Researcher: The target is a TusA family sulfurtransferase from Intestinimonas.

Target sequence: MAVEIDAMGRACPMPVVLAKQALDGGERDVTVVVDNQIAVENLTRLAESQGMTAVSAPREGGFAVRITGERRAAP

Starting minibinder: SSSSSAKVRFYAEVAIFVLETFEDYLRKAREGGDDEEEFREALTILRYEFASFDEFFTNFYDDNYEEFKDDPEAREALRLYEKFKKELEALR

Folding the sequences together gives this model.
């Protein structure tokens, strides 16, 4: 299931909080829309910490960061 | 453990991710070449983002002190926070 989270205009660290809540809740395909490069880097670091992939692309006024893959977890 | 203990661990993890990103961003800006204006612009952006994080982190610390002082990840978040804040202040 794919989830989109609108984090435009949200102050640091809210984009990471929202993404982490979704991933911890079991979402495997999460797109977070943000308005700055540091938020993109935060989300990329978060995805990598869980063995997932982050791909960013321009979105009007900002960036869309799509986090996908299998959660790195115990067998 | 209580729900406030799980909350502290969650936000401590977030804080560590953000502080490590701030350190990496600063490192890249310092290594980015000889363009003083570009470095100062990057520093301005970083200070703006850190101010927002700082408000979040100090409120989180104040609201959760009892659990904060005993959680190893929360203590690491505090160490990284103080380290980065000091680095940023030195770069005036």
């Amino acid at each position: 299931m794919a989830v989109e989270i609108d984090a435009m205009g949200r102050a640091c660290p809210m984009p990471v909080v929202l993404a982490k809540q979704a991933l911890d809740g079991g979402e495997r395909d999460v797109t977070v829309v943000v308005d700055n490069q540091i938020a993109v880097e935060n989300l990329t670091r978060l995805a990598e910490s869980q063995g997932m992939t982050a791909v960013s692309a321009p979105r009007e006024g900002g960036f869309a960061v799509r986090i996908t893959g299998e959660r790195r977890a115990a067998p | 453990s209580s729900s406030s203990s799980a909350k502290v661990r969650f936000y401590a993890e977030v804080a560590i991710f953000v502080l490590e990103t701030f350190e990496d961003y600063l490192r890249k800006a310092r290594e980015g070449g000889d363009d003083e204006e570009e470095f100062r612009e990057a520093l301005t952006i970083l200070r703006y983002e850190f101010a927002s994080f700082d408000e979040f982190f100090t409120n989180f610390y104040d609201d959760n002190y009892e659990e904060f002082k005993d959680d190893p990840e929360a203590r690491e978040a505090l160490r990284l926070y103080e380290k980065f804040k000091k680095e940023l202040e030195a770069l005036r």

Modeller: All structures and changes in binding here are predictions, not measurements.

Researcher: The first trial is Asn59Arg, in the binder's second helix. What happens?

Modeller: Asn59 has no lasting contact with the target, and predicted affinity stays about level. Arginine finds no partner either, which probably explains it. The starting design remains the baseline.

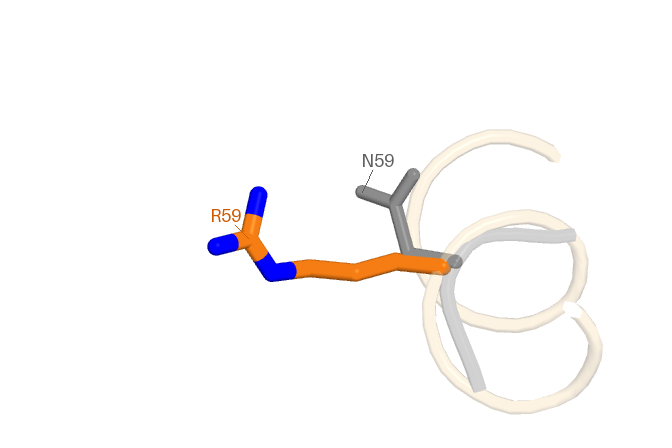
Asn59Arg, with the old side chain gray and the new one orange; target residues, blue in close-ups, are too distant to appear. These views use one predicted model apiece and draw its polar contacts as dashes; the description keeps to bonds found in a majority of the models.

Researcher: What about Tyr11Phe + Val14Gly + Phe53Val?

Modeller: In the first helix, Tyr11 rests on target Val17, and Val14 on target Pro13, Val16 and Val17. In the second, Phe53 covers target Cys12 and Pro13. Predicted affinity falls sharply, so the baseline stands. No reliable bound arrangement emerges. Lost hydrophobic bulk and a helix loosened by glycine are plausible causes, but no single mutation can be blamed.

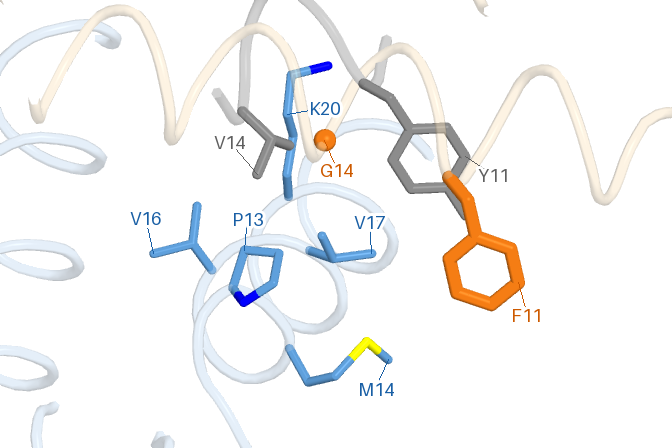
Val14Gly and Tyr11Phe beside target Pro13, Met14, Val16, Val17 and Lys20.

Researcher: And Leu43Ile, in the second helix?

Modeller: Leu43 does not engage the target, and predicted binding is essentially unchanged. Isoleucine also stays out of the interface, and the mutation is not kept.

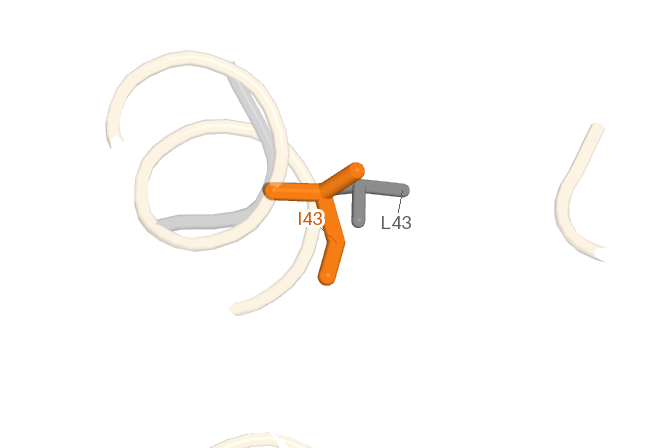
Leu43Ile, with no target residue near enough to show.

Researcher: What does Phe53Tyr do?

Modeller: Phe53 lies against target Cys12 and Pro13. Predicted affinity hardly moves, so phenylalanine stays. Tyrosine only grazes Cys12, but other binder residues may compensate: Phe57 meets target Pro13, Ser52 hydrogen-bonds to the backbone of target Cys12, and Thr21 leans on target Arg45.

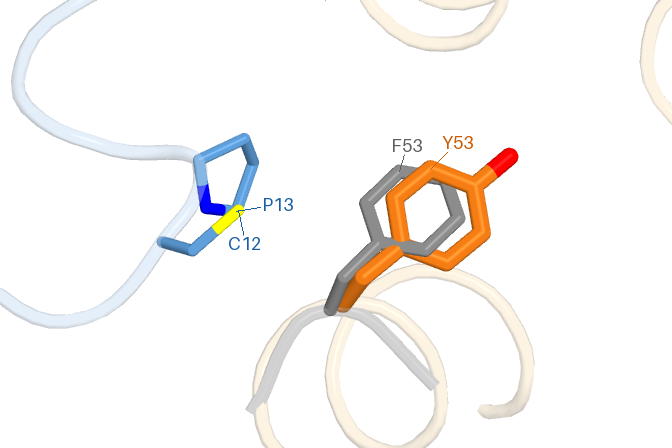
Phe53Tyr beside target Cys12 and Pro13.

Researcher: How does Asp24Phe + Tyr25Phe + Phe53Pro fare?

Modeller: On the first helix, Asp24 brushes target Arg45 and Tyr25 contacts target Ile38, while Phe53 covers target Cys12 and Pro13. The combination is predicted to weaken binding and is dropped. Phe24 lies against Arg45, Phe25 shifts to target Glu41, and Pro53 loses touch. Contacts are gained and lost elsewhere, and binder Glu20's salt bridge to target Arg45 disappears. That loss may contribute, as may proline's tendency to disrupt helices.

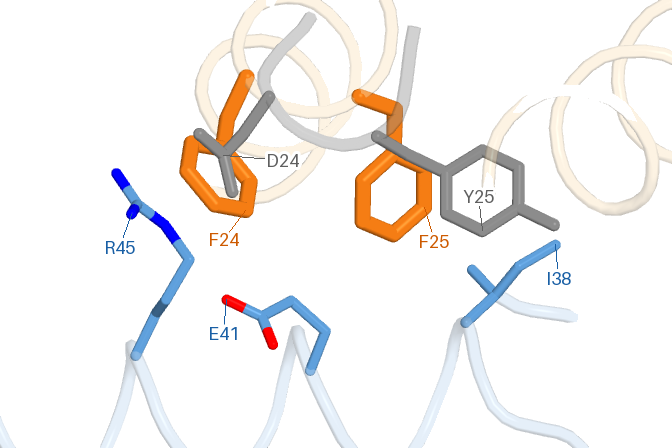
Tyr25Phe and Asp24Phe with target Ile38, Glu41 and Arg45.

Researcher: What follows from Phe10Lys + Thr21His, both in the first helix?

Modeller: Phe10 spans target Val17, Lys20 and Gln21. Thr21 sits against target Glu41 and Asn42, hydrogen-bonding to Asn42 and Arg45. Predicted affinity is lower, and the baseline holds. Lys10 only skims target Lys20 and Asp24. His21 makes broad contact, with hydrogen bonds to target Glu41 and Asn42, but binder Glu20 again loses its salt bridge. Losing that and the aromatic cover probably outweighs the gains.

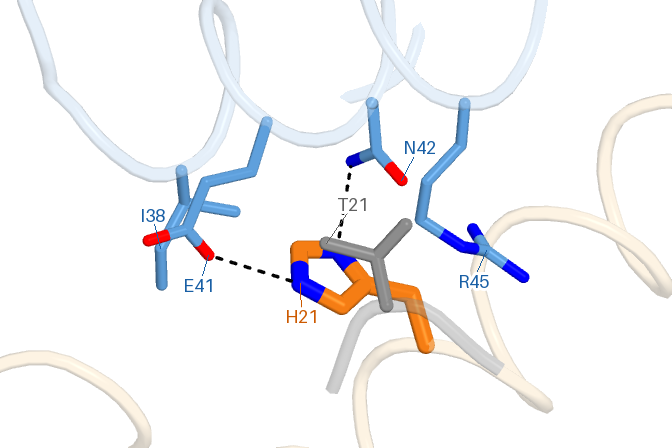
Thr21His among target Ile38, Glu41, Asn42 and Arg45.

Researcher: And Ile45Leu + Ser52Asp, in the second helix?

Modeller: Ile45 scarcely reaches target Ile38, and Ser52 touches target Cys12. Predicted affinity rises, making this the baseline. Leu45 settles against target Asn36 and Ile38, binder Leu46 joins it on Ile38, and Asp52 contacts target Ala11 as well as Cys12. A closer fit seems likely, though neither mutation is tested alone.

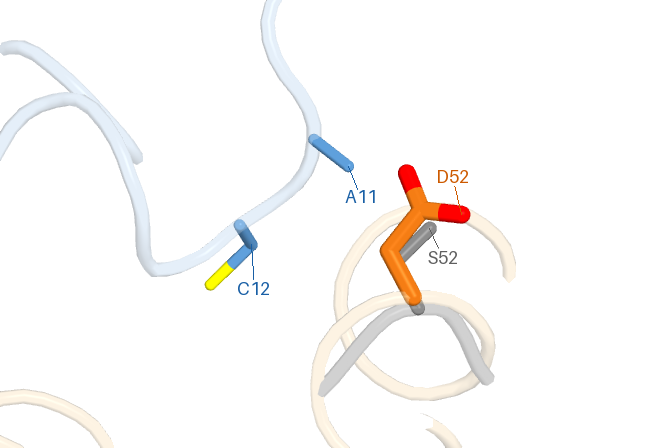
Ser52Asp beside target Ala11 and Cys12.

Researcher: What does Tyr25Arg do?

Modeller: Tyr25 now lies across target Ile38 and Glu41. The mutation is expected to hurt, so tyrosine stays. Arginine keeps those contacts and adds a salt bridge to Glu41, but binder Leu45 and Leu46 lose their hold on Ile38, and Leu45 also leaves target Asn36. The charge pair apparently cannot repay the lost packing.

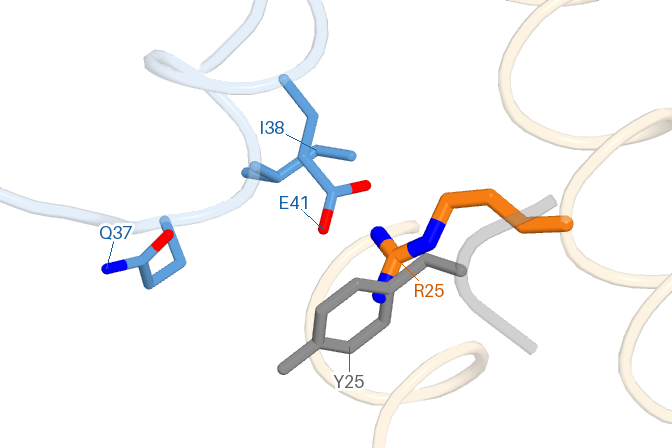
Tyr25Arg with target Gln37, Ile38 and Glu41.

Researcher: How about Lys28Arg + Glu37Arg + Tyr48Arg?

Modeller: Lys28 is in the first helix, the others in the second, and none consistently touches the target. Together the mutations are predicted to strengthen binding, and all enter the baseline. Arg28 forms a salt bridge with target Glu41, and binder Val18 gains contact with target Cys12, while binder Arg37 and Arg48 have no settled partner. Arginine's longer reach at position 28 is a plausible cause, but it is not isolated.

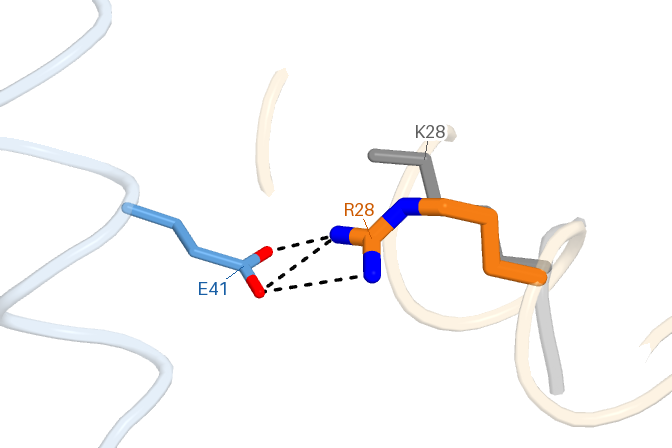
Lys28Arg beside target Glu41.

Researcher: And Glu49Gln, in the second helix?

Modeller: Glu49 hydrogen-bonds to target Asn36 and rests on target Ile38. Predicted affinity is much the same, and the baseline is retained. Glutamine keeps the Ile38 contact without the hydrogen bond, suggesting that bond adds little.

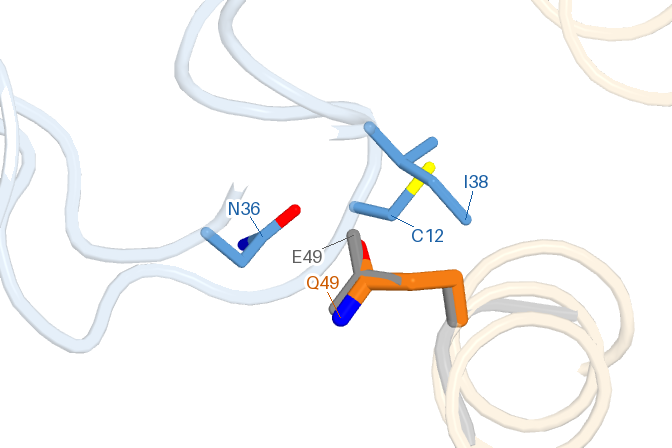
Glu49Gln with target Cys12, Asn36 and Ile38.

Researcher: What comes of Phe17Val, in the first helix?

Modeller: Phe17 lies against Arg45, Leu46 and Ser49 on a target helix. Predicted affinity is higher, and valine joins the baseline. It keeps the Arg45 and Leu46 contacts and gives up Ser49. A smaller side chain may fit more easily, though the contacts alone don't explain the gain.

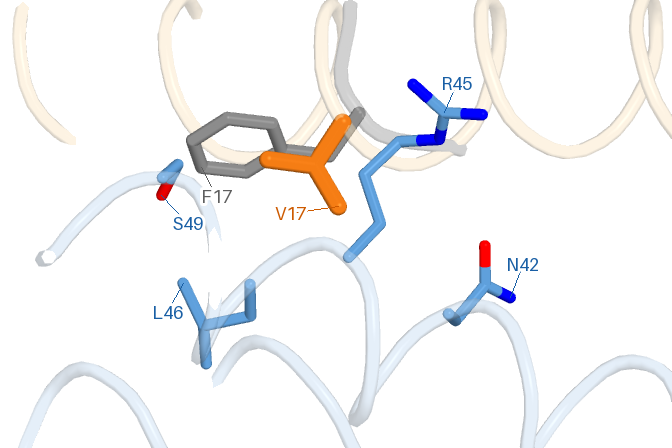
Phe17Val facing target Asn42, Arg45, Leu46 and Ser49.

Researcher: What about Glu13Asp + Arg48Gln + Phe53Val?

Modeller: Glu13, in the first helix, lies along target Lys20 and forms a salt bridge with it. Arg48 grazes target Asn36, and Phe53 covers target Cys12 and Pro13. Predicted affinity falls steeply, and the set is discarded. Asp13 keeps the bridge but not the packing, Gln48 is unengaged, Val53 loses Pro13, and binder Val18 leaves target Asn42. The shorter side chains may cover too little, though their separate effects are unknown.

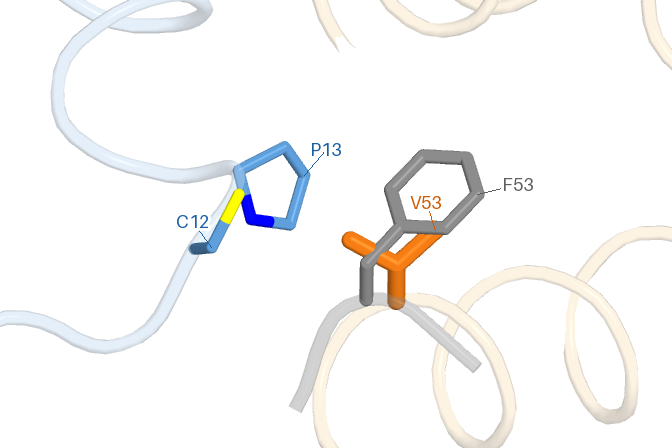
Phe53Val beside target Cys12 and Pro13.

Researcher: How does Ser2Pro + Glu49Gln compare?

Modeller: Ser2, at the start of the first helix, has no regular partner; Glu49 meets target Asn36 and Ile38. Predicted binding barely changes, and neither mutation is kept. Pro2 stays clear of the target, and Gln49 again retains only Ile38.

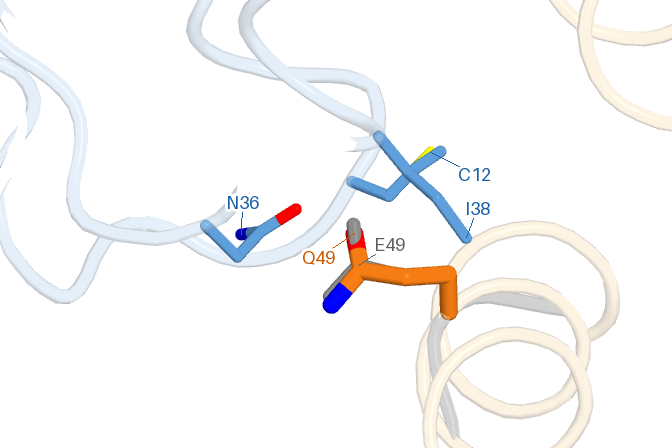
Glu49Gln near target Cys12, Asn36 and Ile38.

Researcher: And Glu49Gln + Tyr61Arg?

Modeller: Glu49 has those same partners, while Tyr61, in the second helix, is outside the interface. Predicted affinity is again about equal, leaving the baseline in place. Gln49 still touches target Ile38, and Arg61 picks up nothing lasting.

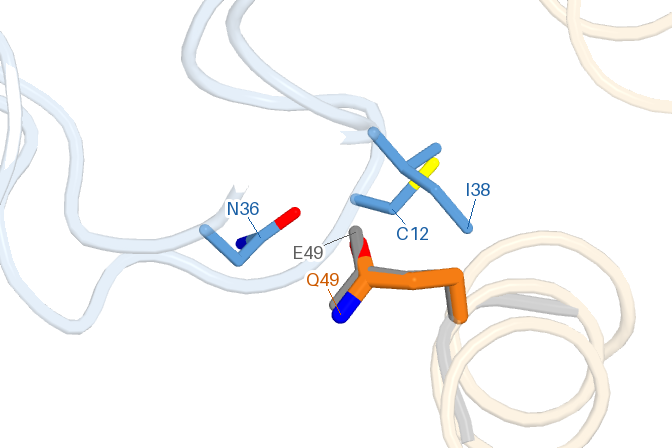
Glu49Gln alongside target Cys12, Asn36 and Ile38.

Researcher: What happens with Glu13Ala + Val17Phe?

Modeller: Glu13 pairs with target Lys20, and binder Val17 touches target Arg45 and Leu46. This is expected to hurt greatly and is not adopted. Ala13 hardly reaches Lys20 and cannot form a salt bridge, while Phe17 regains target Ser49. Restoring phenylalanine reverses an earlier gain, and losing glutamate probably deepens the fall.

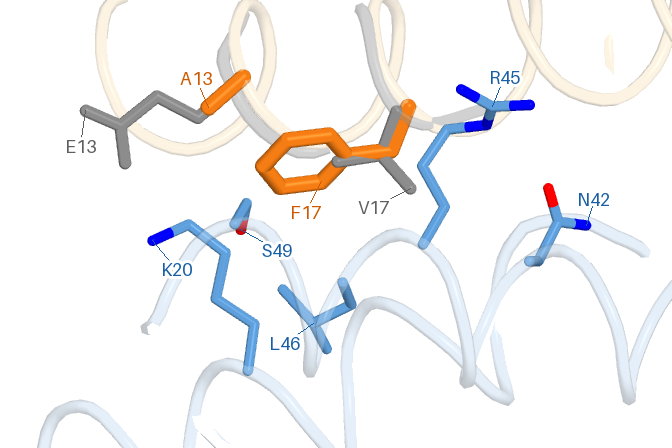
Val17Phe and Glu13Ala with target Lys20, Asn42, Arg45, Leu46 and Ser49.

Researcher: And Glu49Gln + Asn64Tyr + Tyr65Ala?

Modeller: Of these second-helix residues, only Glu49 engages the target, at Asn36 and Ile38. Predicted affinity shows little change, so the baseline stays. Gln49 keeps Ile38, and Tyr64 and Ala65 remain unengaged. Binder Tyr11 slips off target Val17, and binder Leu45 off target Asn36, apparently at little cost.

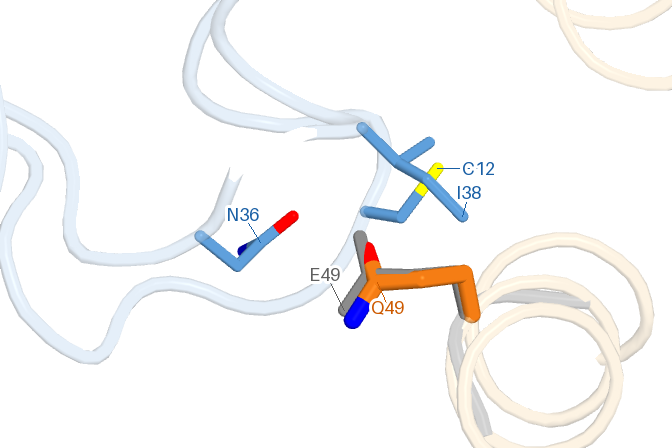
Glu49Gln shown with target Cys12, Asn36 and Ile38.

Researcher: Which design is best overall?

Modeller: The one carrying Phe17Val + Lys28Arg + Glu37Arg + Ile45Leu + Tyr48Arg + Ser52Asp. Its predicted affinity is far higher than the starting design's, and its interface is modelled with confidence.

Final sequence: SSSSSAKVRFYAEVAIVVLETFEDYLRRAREGGDDEREFREALTLLRREFADFDEFFTNFYDDNYEEFKDDPEAREALRLYEKFKKELEALR

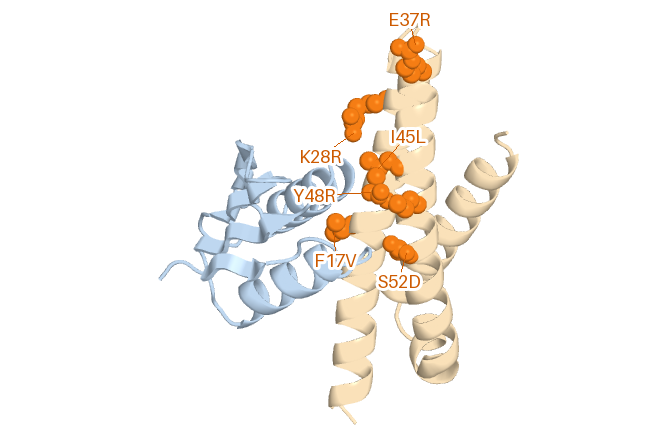
The final complex, with the target pale blue, the binder pale orange and side chains that differ from the start as orange spheres.

Researcher: So what does this target want from a binder?

Modeller: The predictions favor hydrophobic cover over target Cys12, Pro13, Val16 and Val17, supplied by binder Phe10, Tyr11, Val14, Val18, Phe53 and Phe56, with tyrosine tolerated at 53. They also favor surrounding target Ile38 with binder Phe22, Tyr25, Leu45 and Leu46. Binder position 17 does better with valine than phenylalanine.

Around that packing, they favor complementary polar side chains: binder Glu13 for target Lys20, binder Glu20 and Asp24 for target Arg45, and binder Thr21 hydrogen-bonding to target Asn42 and Arg45. Binder Arg28, opposite target Glu41, and Asp52, beside target Ala11 and Cys12, belong to favorable combinations, as does Leu45.

The predictions argue against arginine at binder position 25, and against combinations that shrink positions 13, 14 or 53, replace Phe10 or break Glu20's salt bridge. Mutations confined to positions outside the interface make little predicted difference.